Scientist: The target is UPF0434 protein DesfrDRAFT_3644, from Desulfovibrionales: MTINPDLLTILACPKCKGELTVLGEGEGLACKPCGVVYPVRDDIPIMLVEEAVPQAEWDAGKRSVKD

The starting nanobody, numbered sequentially along its chain, is: QVQLQESGGGLVAAGGSLRLSCAASGNTSSIDIEGWYRQAPGKERELVASIINYRMRFYADSVKGRFTISRDNAKNTVYLAMASLKPEDTAVYYCAAVTLPKGLTIGPGVDYEAYWGQGTQVTVSS

Folding the sequences together gives this model.
Amino acid sequence: MTINPDLLTILACPKCKGELTVLGEGEGLACKPCGVVYPVRDDIPIMLVEEAVPQAEWDAGKRSVKD
Amino acid sequence: QVQLQESGGGLVAAGGSLRLSCAASGNTSSIDIEGWYRQAPGKERELVASIINYRMRFYADSVKGRFTISRDNAKNTVYLAMASLKPEDTAVYYCAAVTLPKGLTIGPGVDYEAYWGQGTQVTVSS
């Protein structure tokens, strides 16, 4: 068994490179420092800063920037 | 403890297909992330594909459109379906399982425990 930090590095916030929290049953990836949630569509996370939904709007039910 | 066993590797002609399997045993309910990595001779190990929380899927750019990761939840088995294989895909393919003891948080610096299979050789002839 070996520790491999590269195993999780690619799965970081595209803006701040920090941790992401999986929300619900995998419907979004939240970045607390940036205050946003990256949506997951068809099981593929949309890891683009311009597609991130502000956390408050996500909590209110918004699931994409176009909602 | 989690044990992983890969199978399905072998020799295949360019343009061909293979499906790799990774059977998990032991404390499998603790697994949060599953993935396939590969290492060619003289190169660093690279991520090929992963499944997070049994649902979200990531693919390396080099394999998008050609490889598909999937799992059979009843068998605790992860598959990597490889199509349109190229000589550049030649490598030892490793299955990995990751446990996240502090919840489903991903990214650099996150505490995790990883388990690896022994690897299976894939050779694509020109």

All structures and outcomes here are computed, and none has been confirmed by experiment.

True or false: L100S/T105Q, in the binder's CDR3, weakens predicted binding.

Colleague: True, it is predicted to bind less well. Both side chains are now polar, but neither design docks reliably, so no contact explains the drop. The starting design remains the parent sequence.

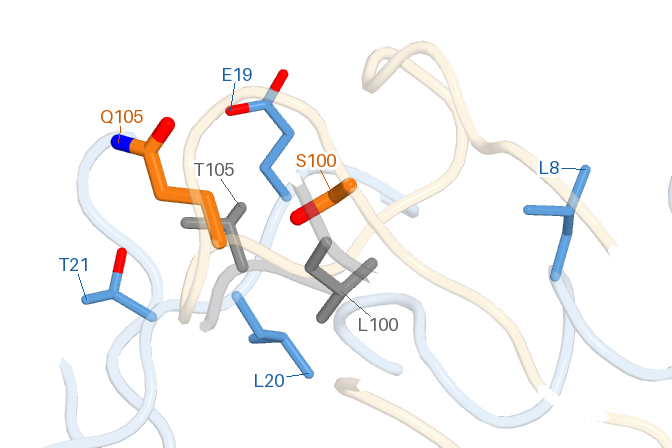
L100S/T105Q with target L8, E19, L20 and T21, showing old side chains in gray, new ones in orange and target residues in blue. These views use one predicted model apiece and draw its polar contacts as dashes; the description keeps to bonds found in a majority of the models.

Scientist: Predict how R57M/I106P, in CDR2 and CDR3, affects complex formation.

Colleague: It is predicted to be disfavoured. The edits remove a positive charge and constrain the CDR3 backbone, but without a dependable pose the cause is unclear.

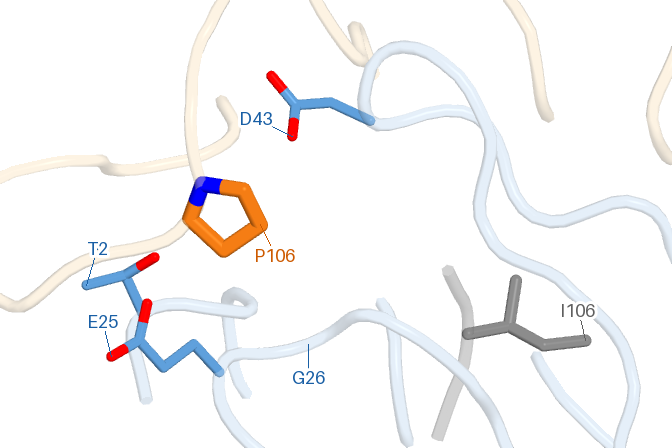
I106P with target T2, E25, G26 and D43, the old binder overlaid on the new pose.

Scientist: Is F58G/V98F, in those same loops, a gain-of-affinity change?

Colleague: No, predicted affinity falls. CDR2 loses an aromatic ring and CDR3 gains one, while the binder's placement stays too uncertain to interpret.

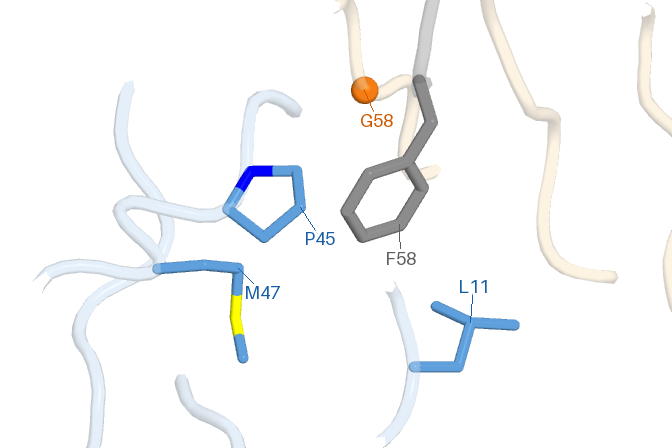
F58G with target L11, P45 and M47.

Scientist: True or false: with Y112P in CDR3, the binder falls short of the parent sequence.

Colleague: True, predicted binding is weaker. Proline gives up tyrosine's ring, hydroxyl and backbone NH, though there is still no settled interface to show which matters.

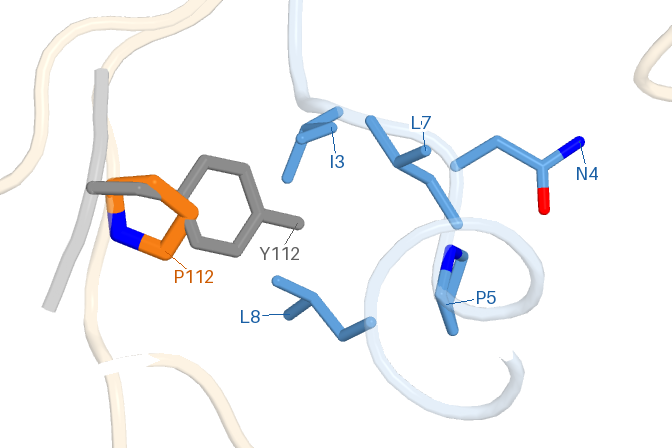
Y112P with target I3, N4, P5, L7 and L8.

Scientist: What does V98I/T105K, both in CDR3, do to complex formation?

Colleague: It is predicted to be favoured, and a well-defined pose appears. Binder K105 forms a salt bridge with target E19, while binder I98 grazes target L7 and L8. Charge pairing and a little extra hydrophobic bulk could both help, but their shares are unknown. This becomes the parent sequence.

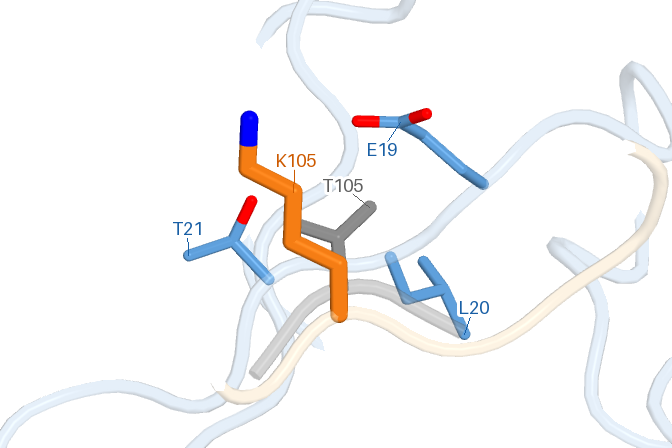
T105K with target E19, L20 and T21.

Scientist: Does M56N/A114D, in CDR2 and CDR3, gain affinity?

Colleague: No, predicted affinity drops sharply, and the pose becomes unreliable. Binder M56 rests against target V22, L29, V40 and P45, and binder A114 just reaches target L7. Making both hydrophobic contacts polar may be more than this parent sequence tolerates.

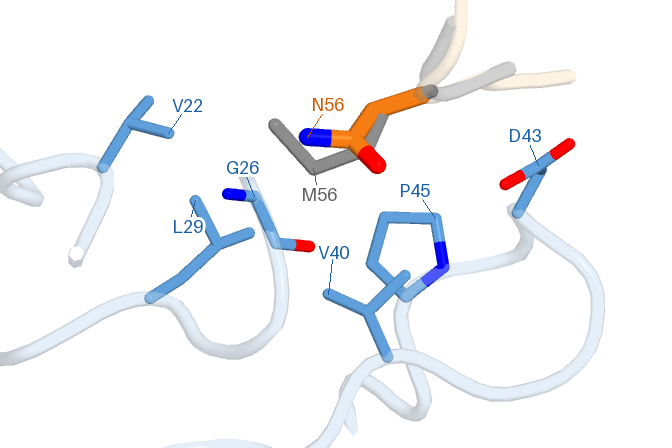
M56N with target V22, G26, L29, V40, D43 and P45, the variant overlaid on the earlier pose.

Scientist: True or false: M56N/F58I, both in CDR2, weakens binding.

Colleague: True, and by a large predicted margin, again with no trustworthy pose. Besides the methionine, this removes the binder's F58 ring from target L11. M56N is common to this round and the previous one, but neither isolates it.

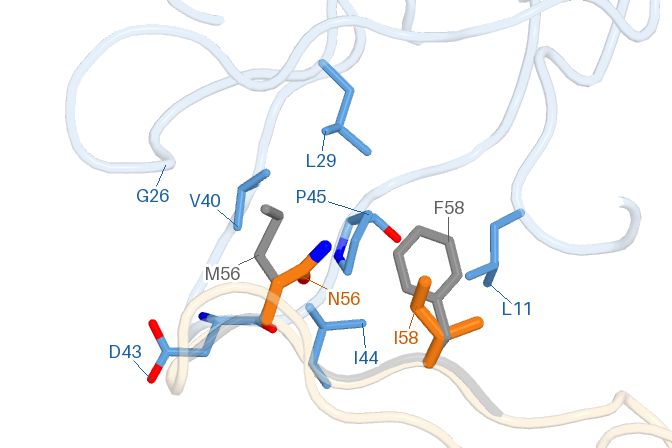
M56N/F58I with target L11, L29, V40, I44 and P45, the variant overlaid on the earlier pose.

Scientist: How does complex formation respond to Y54K/R55K in CDR2?

Colleague: It is predicted to be favoured. Binder position 54 has no lasting target contact either way. Binder R55 makes a salt bridge with target D43 and a hydrogen bond to the target's E25 backbone, whereas K55 only leans against D43. Those contacts don't explain the gain, though extra positive charge may suit this acidic region. Both edits join the parent sequence.

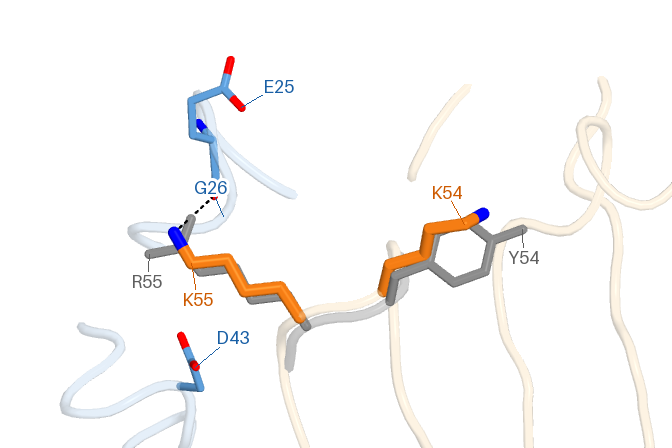
Y54K/R55K with target E25, G26 and D43.

Scientist: On this parent sequence, is M56N/A114D a gain-of-affinity change?

Colleague: No, it reduces predicted affinity, though the pose now survives. Binder N56 keeps target P45 and hydrogen-bonds to the target's G26 backbone, but gives up methionine's contacts with target L29 and V40. Binder D114 presses against target L7, and binder I106 loses target L29. The new bond apparently doesn't offset the combined costs.

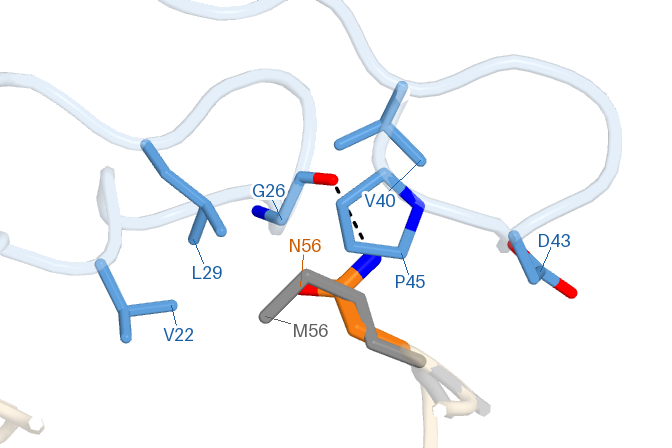
M56N with target G26, L29, V40 and P45.

Scientist: True or false: K105T/Y112H, in CDR3, binds less well than the parent sequence.

Colleague: True, according to the prediction. Binder T105 touches target E19 and hydrogen-bonds to target T21, but the salt bridge is gone. Binder Y112 covers target L7 and L8, while the smaller histidine reaches only L8. Binder I106, G107 and P108 also lose contacts, with target L29, L8 and G18 respectively, suggesting a looser loop.

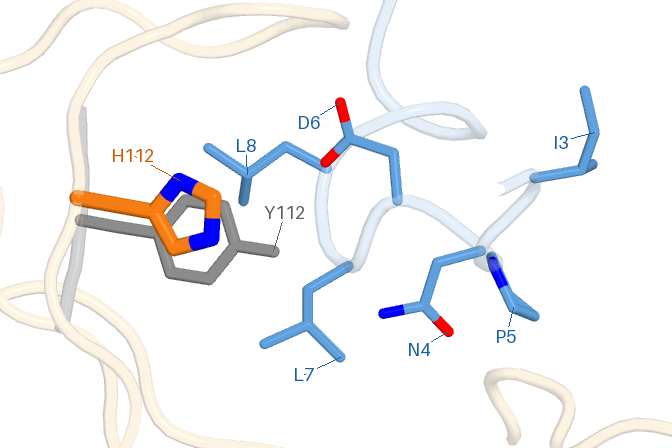
Y112H with target P5, D6, L7 and L8.

Scientist: Predict the effect of G107S/A114R, in CDR3, on complex formation.

Colleague: It is predicted to be strongly disfavoured, with no reliable docking. Binder G107 forms a backbone hydrogen bond with target L8, where a side chain may not fit easily. Arginine also brings bulk and charge to a position beside target L7. Either could contribute.

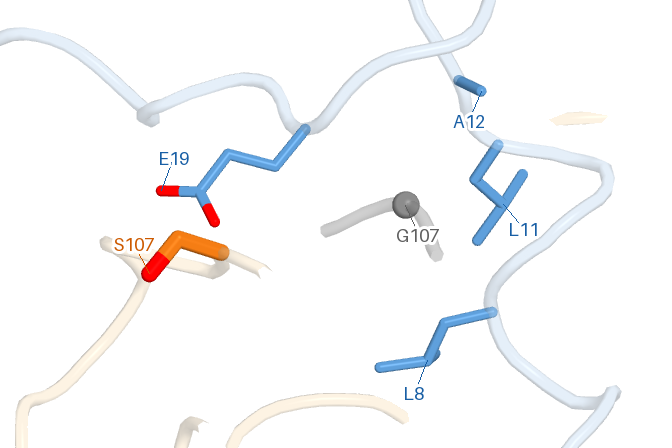
G107S with target L8, L11, A12 and E19, the variant overlaid on the earlier pose.

Scientist: Does F58Y/Y59N, in CDR2, raise affinity?

Colleague: No, predicted affinity declines. Binder Y58 keeps target L11 and adds I10, but N59 loses the tyrosine's contact with target I44. The binder's framework L47 also parts from target L11. Lost hydrophobic cover is a plausible cause.

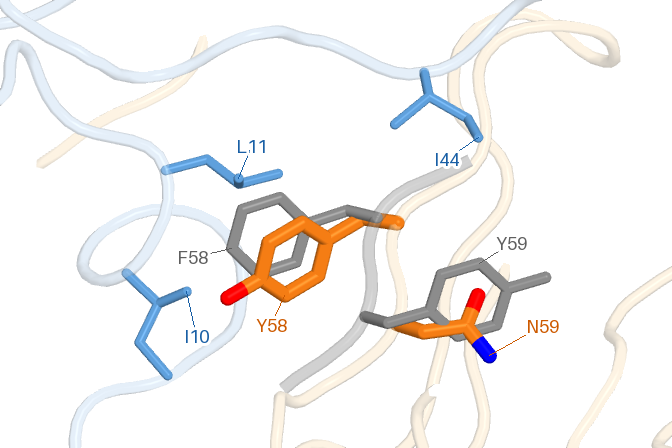
F58Y/Y59N with target I10, L11 and I44.

Scientist: True or false: A114D alone weakens binding.

Colleague: True, it is predicted to bind less well. Aspartate makes fuller contact with target L7 than alanine does, but a leucine offers its charge no partner, which probably costs more than the contact earns. Elsewhere, binder F58 gains target I10 and binder P108 loses target G18. This edit may account for part of the M56N/A114D losses.

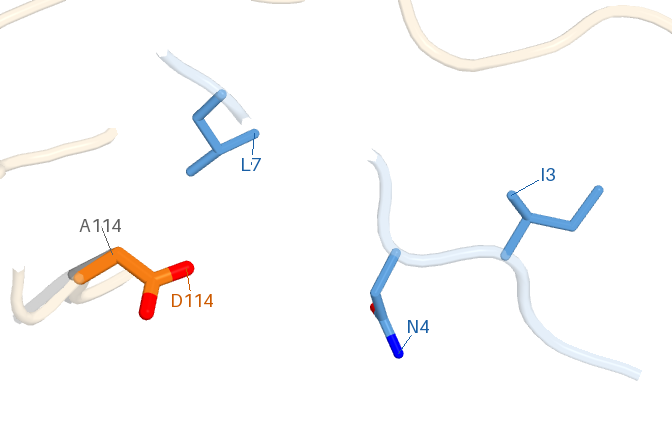
A114D with target I3, N4 and L7.

Scientist: What happens to complex formation with K105Y/E113Q in CDR3?

Colleague: It is predicted to be disfavoured. Binder Y105 lies against target T21 in place of lysine's salt bridge to target E19. Binder position 113 has no consistent contact before or after, so the missing charge pair is the likelier cause, although it isn't isolated.

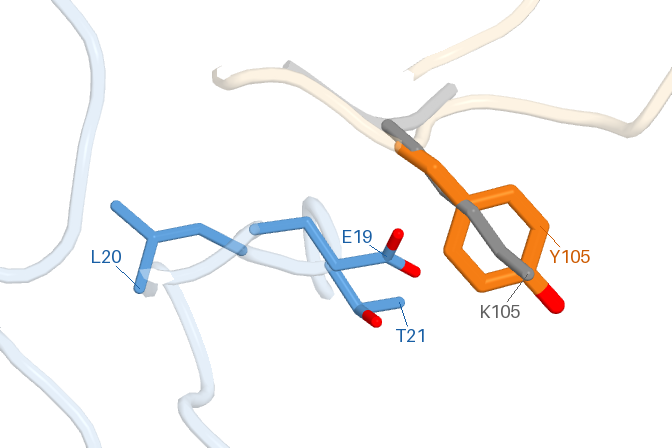
K105Y with target E19, L20 and T21.

Scientist: Is S50V, in CDR2, a gain-of-affinity substitution?

Colleague: Yes, predicted affinity improves, and V50 enters the parent sequence. The contacts don't say why: serine brushes target L11, valine has no persistent target contact, and binder I98 loses target L7. Valine favours strand conformations, so it may support the binder's own structure.

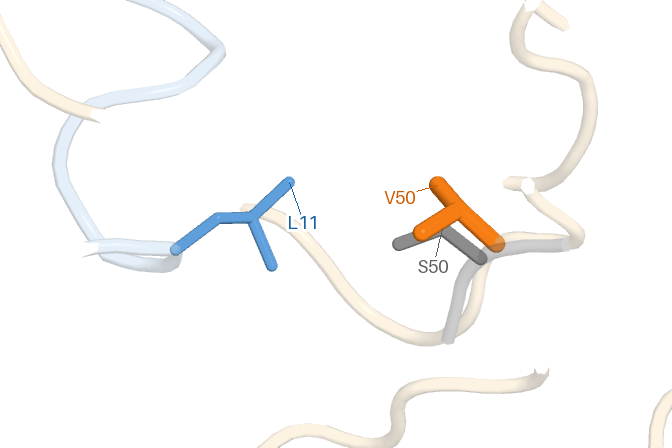
S50V with target L11.

Scientist: True or false: G107S by itself leaves the binder weaker than the parent sequence.

Colleague: True, predicted binding weakens. In this parent sequence, the glycine makes backbone hydrogen bonds with target L8 and L11. Serine trades them for a hydrogen bond and close contact with target E19. Binder I98 gains target L8, but binder I106 loses target L20 and L29, and binder L47 loses target L11. Glycine probably lets the loop sit close enough for its backbone to pair.

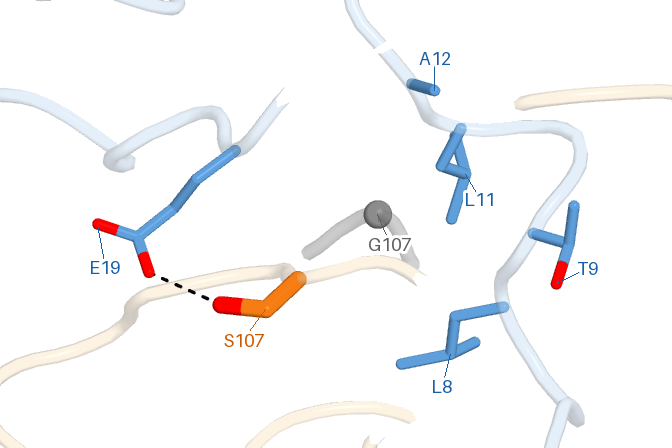
G107S with target L8, L11 and E19.

Scientist: Predict the outcome of T28I/M56N, in CDR1 and CDR2, for complex formation.

Colleague: It is predicted to be favoured, and both edits are carried forward. Binder position 28 stays without a regular target contact. Binder N56 gives up target L29 but keeps G26, V40 and P45, and adds a hydrogen bond to the G26 backbone. Binder K55 shifts its packing from target D43 to E25 and G26, and binder I106 exchanges target L29 for V22.

Unlike in the second M56N/A114D round, asparagine gains its bond while keeping V40. Its value seems to depend on the surrounding sequence, and an indirect contribution from T28I remains possible.

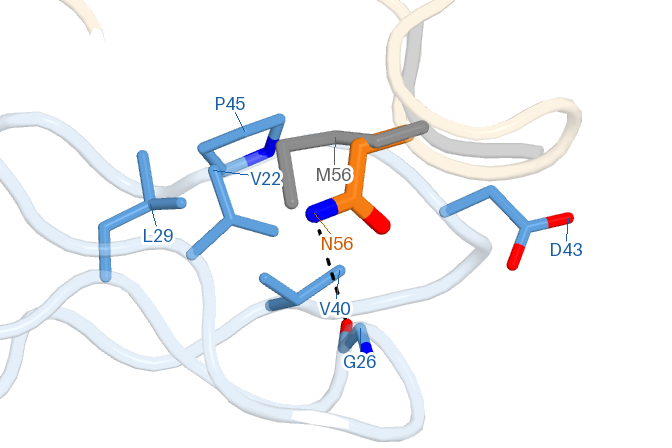
M56N with target G26, L29, V40 and P45.

Scientist: Does K105L/G107Q, in CDR3, improve affinity?

Colleague: No, predicted affinity falls steeply, and the binder has no dependable placement. Leucine cannot form the salt bridge to target E19, and glutamine may crowd the spot where glycine bonds to the target's L8 backbone. Their separate costs are unknown.

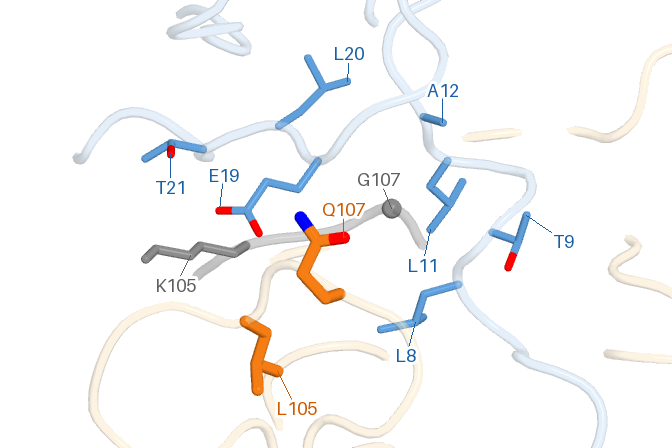
K105L/G107Q with target L8, L11, E19 and T21, the variant overlaid on the earlier pose.

Scientist: Which design is best overall?

Colleague: The one carrying T28I/S50V/Y54K/R55K/M56N/V98I/T105K, which has a well-defined modelled interface and is predicted to bind far better than the start: QVQLQESGGGLVAAGGSLRLSCAASGNISSIDIEGWYRQAPGKERELVAVIINKKNRFYADSVKGRFTISRDNAKNTVYLAMASLKPEDTAVYYCAAITLPKGLKIGPGVDYEAYWGQGTQVTVSS

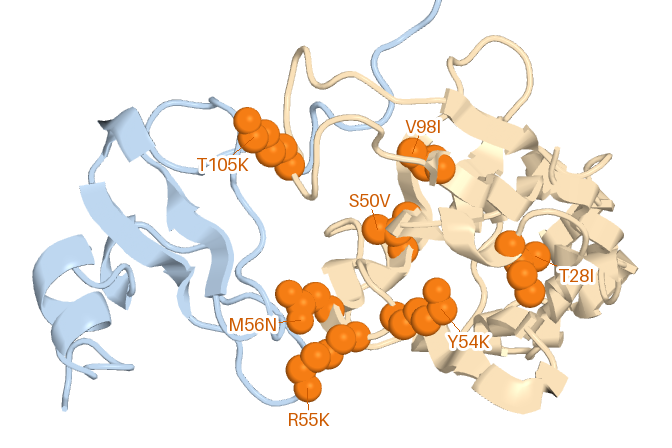
The final complex, with the target pale blue, the binder pale orange and side chains that differ from the start as orange spheres.

Scientist: What does this target want from a binder?

Colleague: The predictions favour hydrophobic cover for its exposed leucines. Binder Y37, Y112 and W116 meet target L7, binder I33, V110 and Y112 meet target L8, and binder L47, F58 and I106 meet target L11.

They also favour a close-fitting CDR3. Binder L104, I106 and G107 pair their backbones with target V22, L20 and L8 respectively, while binder P108 nestles against target T9, A12, K17 and G18. Position 107 does best as glycine, and 105 as a lysine paired with target E19.

In the final CDR2, K55 forms a salt bridge with target D43, and R57 hydrogen-bonds to the target's D42 and D43 backbone. Position 56 needs to cover target V40 and P45, as methionine does, or as asparagine can in a suitable setting while bonding to target G26. Valine is preferred to serine at binder position 50, despite making no steady contact.

The predictions argue against a side chain at binder position 107 or a charge at 114, beside target L7. With less certainty, since those edits come in pairs, they also discourage giving up the lysine at 105 or the aromatic residues at 58, 59 and 112.